Antibody Fv design against Marinococcus HPr

An aspartate in a loop near the target's N terminus stands out at this site, held between a lysine and an arginine of the starting antibody. The target is an HPr family phosphocarrier protein from Marinococcus. Every structure and binding effect described here is computed, and none is measured.

Target: MREVIVNIDSKQTISELSNLLQPFKAEVYLRKASEGNVQEINLKSFLGLVSTRLENGERVYLLAEGEDKEKALDAVEEYLS

Starting Fv: VH: EVQLVQSGAEVKKPGASVKVSCKASGYYFYYFKMYWVRQAPGQGLEWIGEIRPSNGDTNFNEKFKSRATLTVDTSTSTAYLELSSLRSEDTAVYYCARGKSSGYWGQGTLVTVSS VL: DIQMTQSPSSLSASVGDRVTITCKASQNVQSVLAWFQQKPGKAPKGLIRSADLLPSGVPSRFSGSGSGTDFTLTISSLQPEDFATYYCQQTSNKPITFGQGTKVEIK

Modelled complex:
């Protein structure tokens, strides 16, 4: 599990994460606090991404499952940081 | 393994241009910004700008915006910095780096500008 | 532009010492602050991201703290390989800016 402080610029889109992850076999999930609850989002799910808001300064957690999970986590972590 | 390999040292006269290359391997070049940073001898680090390979979008430190050009060639996974109208104060080691706060830096390219 | 000011500019210390380096931002950078180590003739190396997050492979004697404008890098027990120059970097706002560096030297 990796912790990330969201820091994306105005030209980055969250939907690019789904595209970024397509070469990887791993499933990657993002967890964040949402109104006293924990929201978990599958980053390969385009519908999940378009319904999700990430604000700069938010602390989120990345999880992954699959044989190439460490490389997939590296990619998402850098994209969001 | 992620690697960023830069072109060799350059010696230039004032008023000339220099083009530094940064060849990337071990990751999906298309999806990650490339940052350019320089360091004058005995001095600190200075951000020049960044380029997103997927669409060619750039952002520059205003100090360099009129003289710096950032490009990529995605077919060779190579990023380029071109700096024109060189002055002696442009003497520095020039680094490429993958992404913000990244642990992946090129080895540096010394550019010396002297008359 | 956000100016990053490190303190001290240099220090002398012995192996085993606790070292504290501070970085002050001229504006709120939230927690979007990184620390780098650089040895002579080498590229910078990432130590801390997001103010307090330690990347895999970085020794646990390094730690970061702070948010907003005031940040600290701590080395709990200096080792011979830790004599280097340390830089903070903010990426909250463009242009990306670095502190002026803190040189840690052998006493």

H: and L: mark the antibody's heavy and light chains, each numbered sequentially, and residues without a prefix belong to the target. At the start, that aspartate, D9, pairs with H:K33 and H:R52. The aromatic H:Y28, H:Y31 and H:F32 cover a helical patch around L20, while the light chain meets the strand carrying E3 and I5. Each candidate is made from the running best and compared with it.

1. With H:S54->N in CDR-H2 and L:L53->Q in CDR-L2, predicted binding is essentially unchanged. The asparagine hydrogen-bonds to E16, where serine had no lasting contact, but the glutamine only brushes E3, which leucine lay against. A small gain may offset a small loss. Neither mutation is kept.

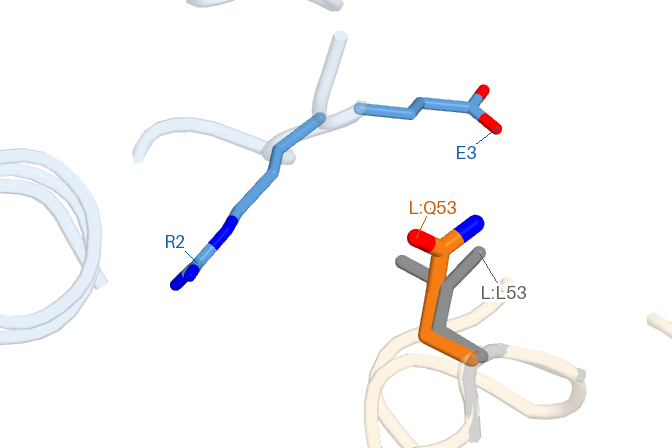
L:L53->Q near R2 and E3, with the old binder laid onto the new pose; close-ups show old side chains in gray, new ones in orange and target residues in blue. Here and below, any dashes link polar atoms that lie close in one sampled model; the discussion ignores those that don't recur across predictions.

2. The combination of H:Y31->H in CDR-H1, H:R52->K in CDR-H2 and L:D52->S in CDR-L2 is predicted to be harmful. The original residues supplied ring contact with N19 and L20, a salt bridge to D9 and a salt bridge to R59, respectively. The candidate cannot be placed reliably on the target, so its contacts are unknown and no single mutation can be blamed.

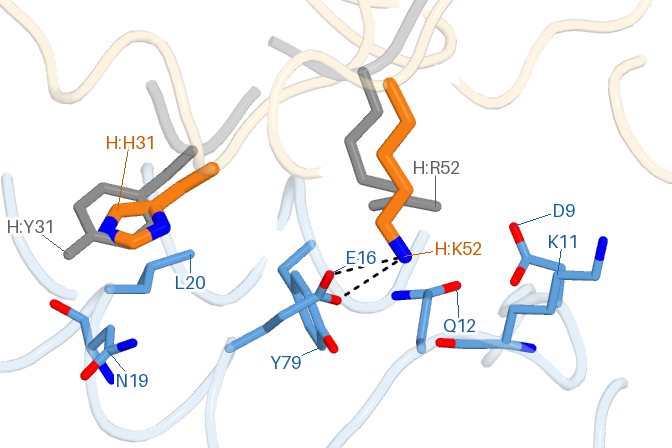
H:Y31->H and H:R52->K with D9, K11, Q12, E16, N19 and L20.

3. Predicted affinity falls with H:R52->S and the CDR-H3 mutation H:K100->L. Serine cannot reproduce the arginine's salt bridge to D9, and leucine cannot make the lysine's hydrogen bonds to the backbone of N7 and S81. No dependable pose emerges. Removing positive charges that face an acidic surface is a plausible cause.

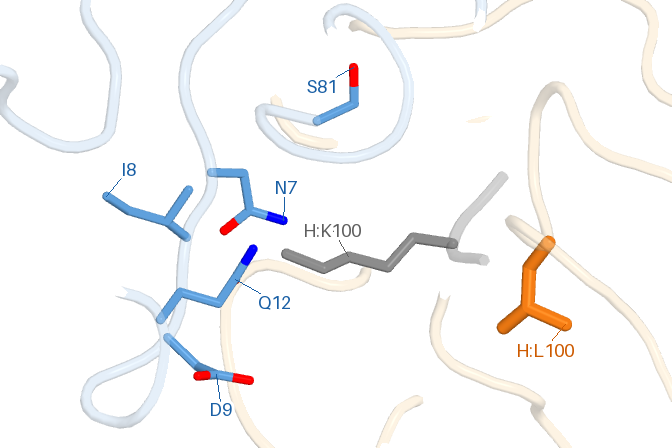
H:K100->L near N7, Q12 and S81, with the variant laid onto the earlier design's pose.

4. Together, H:K33->M in CDR-H1 and H:G99->E in CDR-H3 are predicted to be harmless, and the starting design remains the running best. Methionine gives up the D9 salt bridge, and the glutamate finds no partner where glycine grazed E78. Elsewhere, H:Y31 trades N19 for E16 and L:R49 gains a hydrogen bond to S81. The H:K33 bridge seems dispensable, perhaps because H:R52 also serves D9.

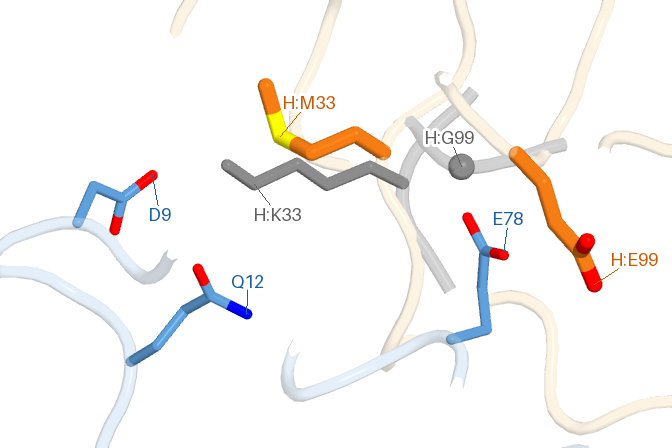
H:G99->E and H:K33->M with D9, Q12 and E78.

5. H:R52->K, paired with L:T91->S in CDR-L3, leaves predicted binding about the same and is not kept. The lysine leaves D9 and Q12 for a salt bridge to E16 and a hydrogen bond to the K11 backbone, apparently exchanging one acidic partner for another. The serine retains the backbone hydrogen bond to N7 but loses threonine's additional bond to it.

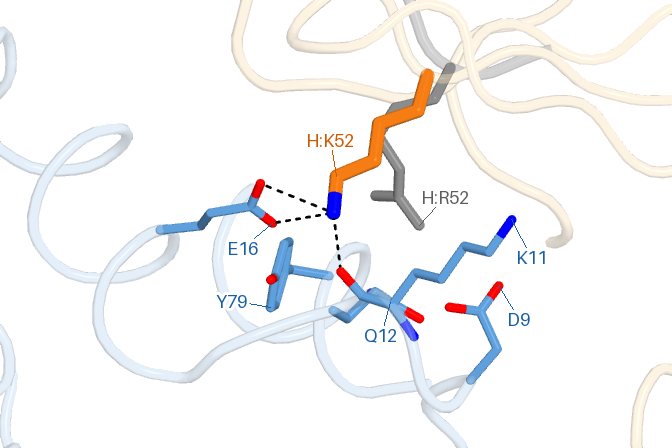
H:R52->K among D9, K11, Q12 and E16.

6. For L:V32->N in CDR-L1 and L:S50->W in CDR-L2, the predicted effect is negative. Valine rested against N7 and serine against I5, and the new complex is too uncertain to read. Tryptophan may be too large for the space beside the strand, or asparagine may be a poor substitute for a nonpolar contact.

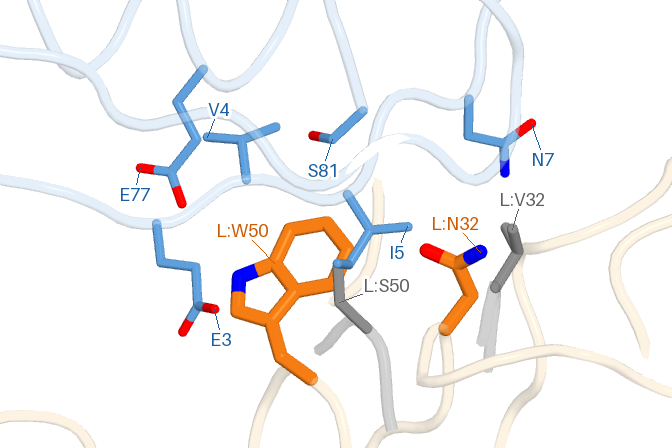
L:S50->W and L:V32->N with E3, V4, I5 and N7.

7. Predicted affinity rises with H:S54->K and the CDR-L1 mutation L:S31->F. The lysine forms a salt bridge with E16 and a hydrogen bond to the K11 backbone, adding charge and reach that the asparagine of candidate 1 lacked. The phenylalanine gives I5 a hydrophobic partner where serine hardly reached it. Either may account for the gain, which comes despite H:K100 easing away from S81. Both enter the running best.

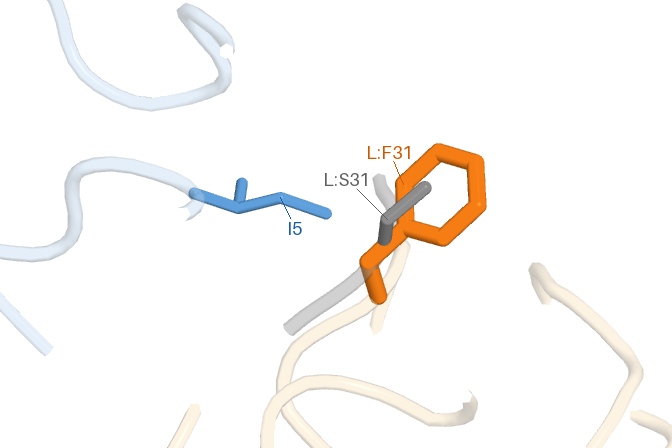
L:S31->F beside I5.

8. H:Y104->V at the end of CDR-H3, L:V32->L and L:D52->S are jointly predicted to be helpful, and all are carried forward. Leucine keeps valine's contact with N7 using a larger nonpolar side chain. The other mutations remove only marginal contacts, those of the tyrosine with D74 and E78 and of the aspartate, by now, with R59. H:K100 gains a hydrogen bond to Q12. These modest changes do not clearly explain the improvement.

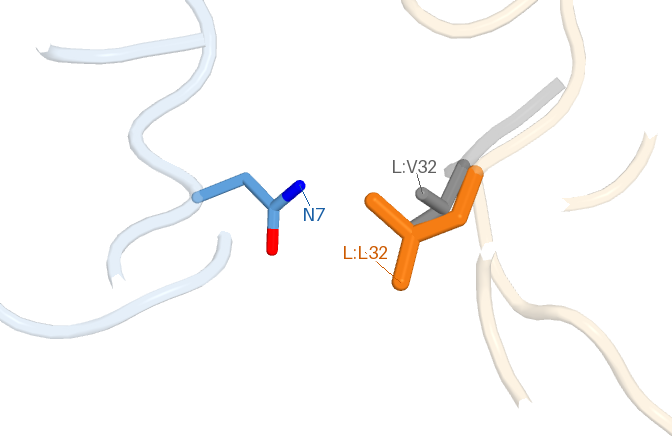
L:V32->L beside N7.

9. With H:F32->Y in CDR-H1, H:K100->T and L:L53->F, predicted binding is sharply reduced. The phenylalanine lay against E78 and Y79, the lysine hydrogen-bonded to Q12 and the N7 backbone, and the leucine ran along E3, V4 and I5. No trustworthy pose is found. As in candidate 3, losing the long, charged H:K100 is a suspect, though the added hydroxyl or the ring beside the strand could also fit poorly.

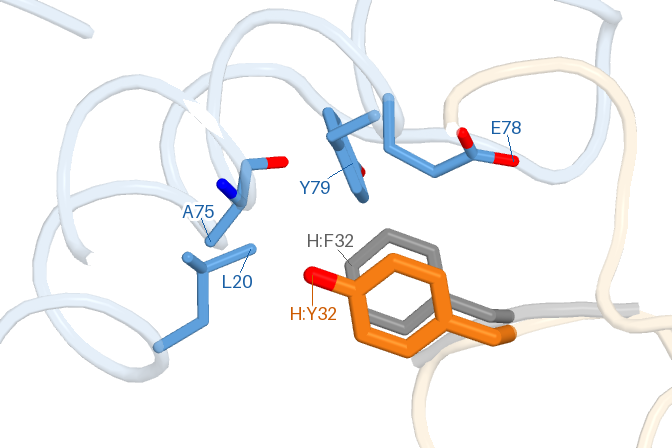
H:F32->Y near L20, A75, E78 and Y79, with the variant laid onto the earlier design's pose.

10. The CDR-H1 pair H:Y28->F and H:Y31->H is predicted to be very harmful. The phenylalanine keeps L20 and P23 and adds N19 and Q22, while the histidine keeps E16 and L20 and adds N19. The contacts therefore do not explain the loss. H:Y31->H also appeared in candidate 2, which hints that the smaller, more polar ring suits L20 less well, but it is never tested alone.

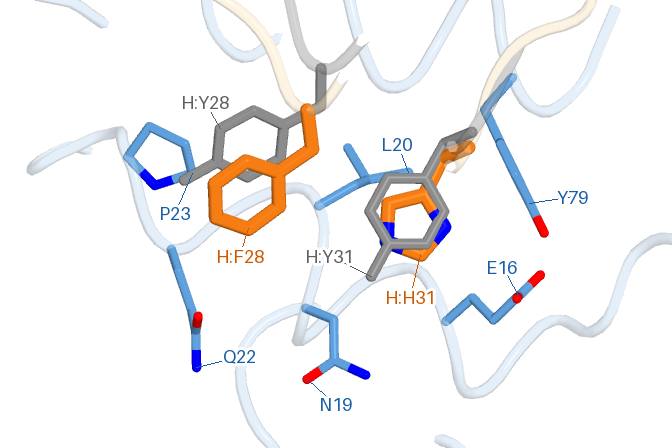
H:Y31->H and H:Y28->F with E16, N19, L20, Q22 and P23.

11. H:F32->L with H:S102->Y in CDR-H3 lowers predicted affinity. Leucine touches L20 and A75 as well as phenylalanine's partners E78 and Y79, whereas the tyrosine makes no lasting contact where serine skimmed E78. The binder shifts, so that H:K100 loses Q12, L:S50 loses I5 and L:L53 loses E3, while L:R49 approaches the like-charged R2. New contacts from H:R52 to Q12 and L:F31 to R59 apparently do not compensate.

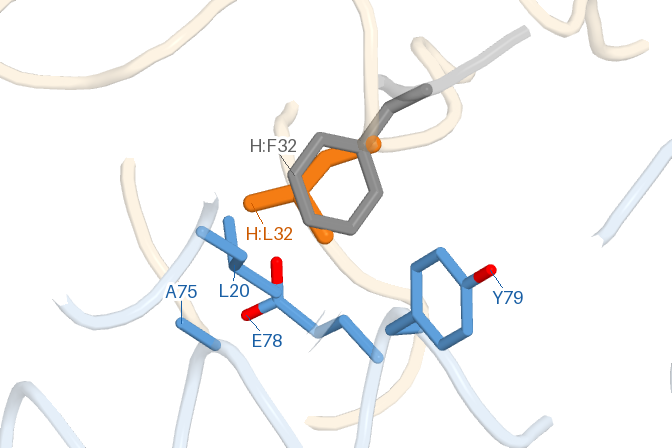
H:F32->L among L20, A75, E78 and Y79.

12. The predicted effect of H:R52->K with the CDR-H3 mutation H:S101->H is strongly negative. The arginine bridged to D9 and leaned on K11, and the serine hydrogen-bonded to E78. The candidate's placement is uncertain. Since this lysine was tolerated in candidate 5, suspicion falls on the bulkier histidine, although H:K54 now occupies the partners the lysine turned to then.

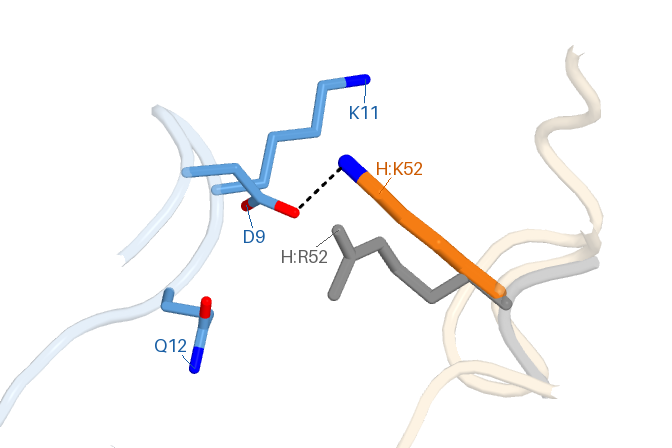
H:R52->K with D9, K11 and Q12.

13. Predicted affinity falls steeply with H:G99->L and H:G103->R, both in CDR-H3. Each glycine was just within reach of E78, and neither replacement engages the target. H:S101 gains contacts with E77 and the E78 backbone, but H:Y28 loses L20, H:Y31 loses E16 and H:K54 loses its bond to K11. The large side chains may disturb how the heavy chain sits. Position H:99 accepted glutamate in candidate 4, so glycine is not strictly required there.

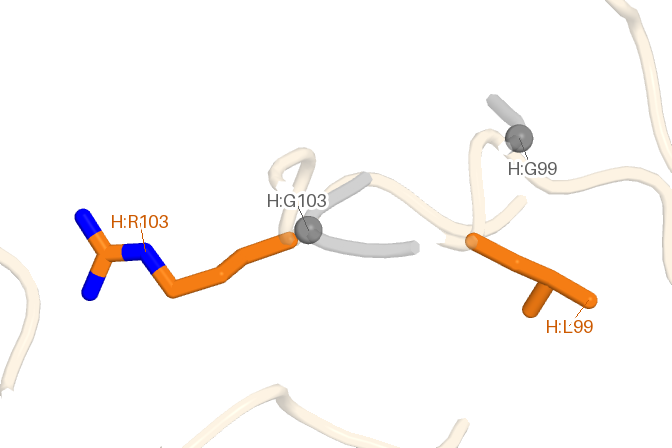
H:G99->L and H:G103->R, with the old binder laid onto the new pose and no target residue close enough to draw.

14. Predicted binding is improved by H:S102->L together with L:S56->R in CDR-L2. Where serine only grazed R2, the arginine lies along R2 and E70 and forms salt bridges with E70 and D74, which presumably outweigh the repulsion from R2. The leucine has no persistent target contact, though H:F32 gains L20 and H:K100 settles against N7. The arginine is the likelier source of the gain, and both mutations join the running best.

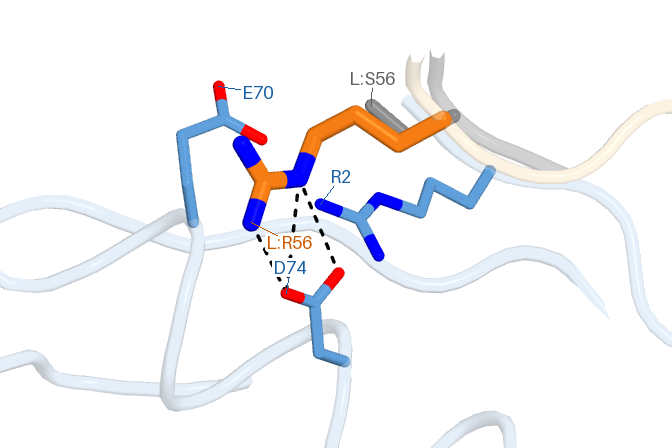
L:S56->R with R2, E70 and D74.

15. H:G103->S and H:V104->Y are predicted to be harmless, but bring no clear gain and are dropped. Like the glycine, the small serine stays clear of the target. The restored tyrosine rests against E78, which valine did not reach, and that contact seems to be worth little.

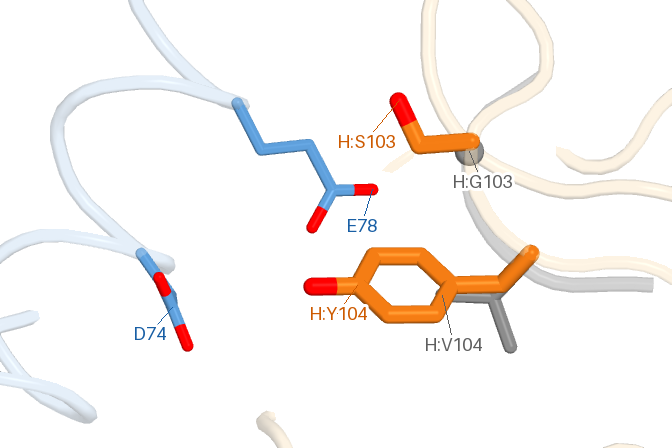
H:V104->Y and H:G103->S near D74 and E78.

16. With H:K33->N, H:V104->Y and the CDR-L3 mutation L:I96->W, predicted binding is again about level, and the running best stands. Asparagine drops the D9 salt bridge, echoing candidate 4. The tyrosine meets E78, the tryptophan stays out of the interface as isoleucine did, and H:K100 adds a hydrogen bond to the Y79 backbone.

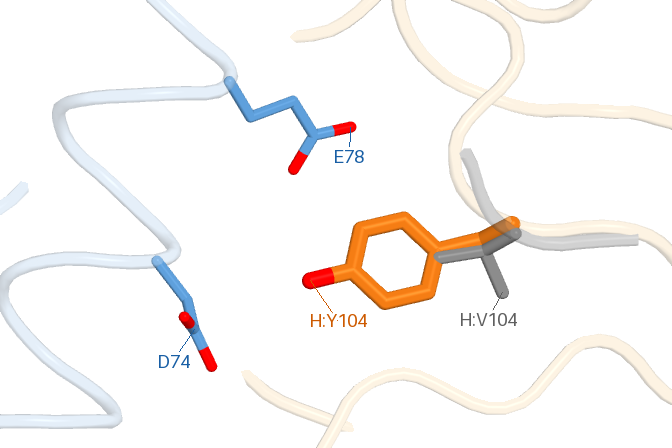
H:V104->Y beside D74 and E78.

17. Combining H:S101->H with H:V104->Y greatly reduces predicted binding. The histidine presses against S81, where serine had no stable contact in the running best, and the tyrosine now only skims D74 and E78. That tyrosine was tolerated in candidates 15 and 16, so the histidine, shared with candidate 12, is the probable cause. Its ring may crowd the target's C terminus.

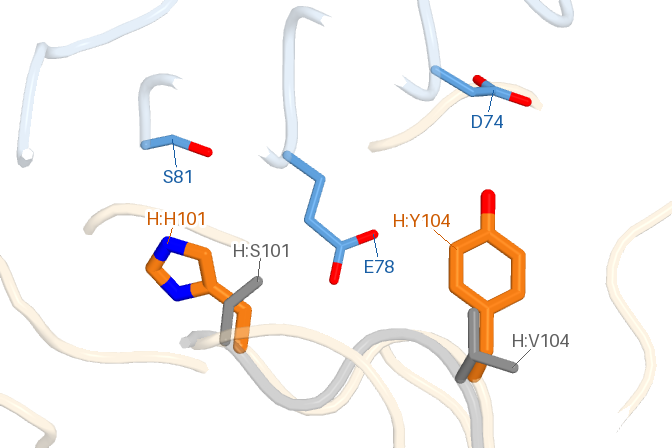
H:S101->H and H:V104->Y with D74, E78 and S81.

The overall best is candidate 14, which carries H:S54->K, H:S102->L, H:Y104->V, L:S31->F, L:V32->L, L:D52->S and L:S56->R. Its predicted binding is greatly improved over the start, and its interface is modelled with confidence.

Final Fv: VH: EVQLVQSGAEVKKPGASVKVSCKASGYYFYYFKMYWVRQAPGQGLEWIGEIRPKNGDTNFNEKFKSRATLTVDTSTSTAYLELSSLRSEDTAVYYCARGKSLGVWGQGTLVTVSS VL: DIQMTQSPSSLSASVGDRVTITCKASQNVQFLLAWFQQKPGKAPKGLIRSASLLPRGVPSRFSGSGSGTDFTLTISSLQPEDFATYYCQQTSNKPITFGQGTKVEIK

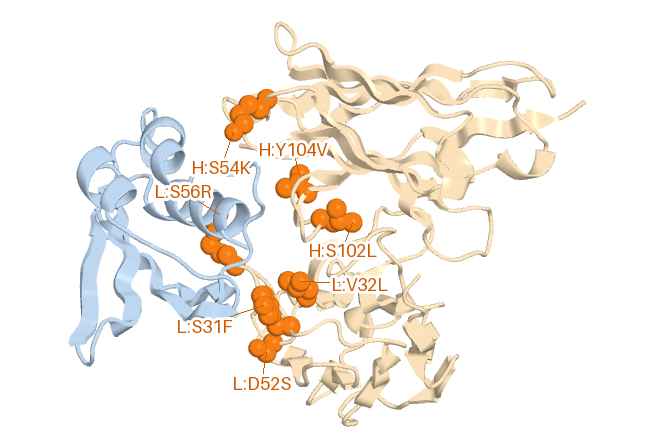
The final complex, with the target in pale blue, the binder in pale orange and side chains that differ from the start as orange spheres.

The predictions favor long, positively charged side chains facing this target's acidic residues: H:R52 at D9, H:K54 at E16, H:R98 at E78, L:R49 at E77 and L:R56 at E70 and D74. They also favor lysine at H:100, hydrogen-bonding to Q12 and the S81 backbone, while H:K33 appears replaceable. The favored nonpolar contacts come from H:Y28, H:Y31 and H:F32 around L20, from L:F31 and L:L53 at I5, and from L:L32 at N7.

The clearest thing to avoid is histidine at H:101. The predictions also disfavor altering the CDR-H1 aromatics, replacing H:K100, putting large side chains at both H:99 and H:103, and adding bulky rings at L:50 or L:53. All of these mutations were tested in combinations, so advice on any single position remains an inference.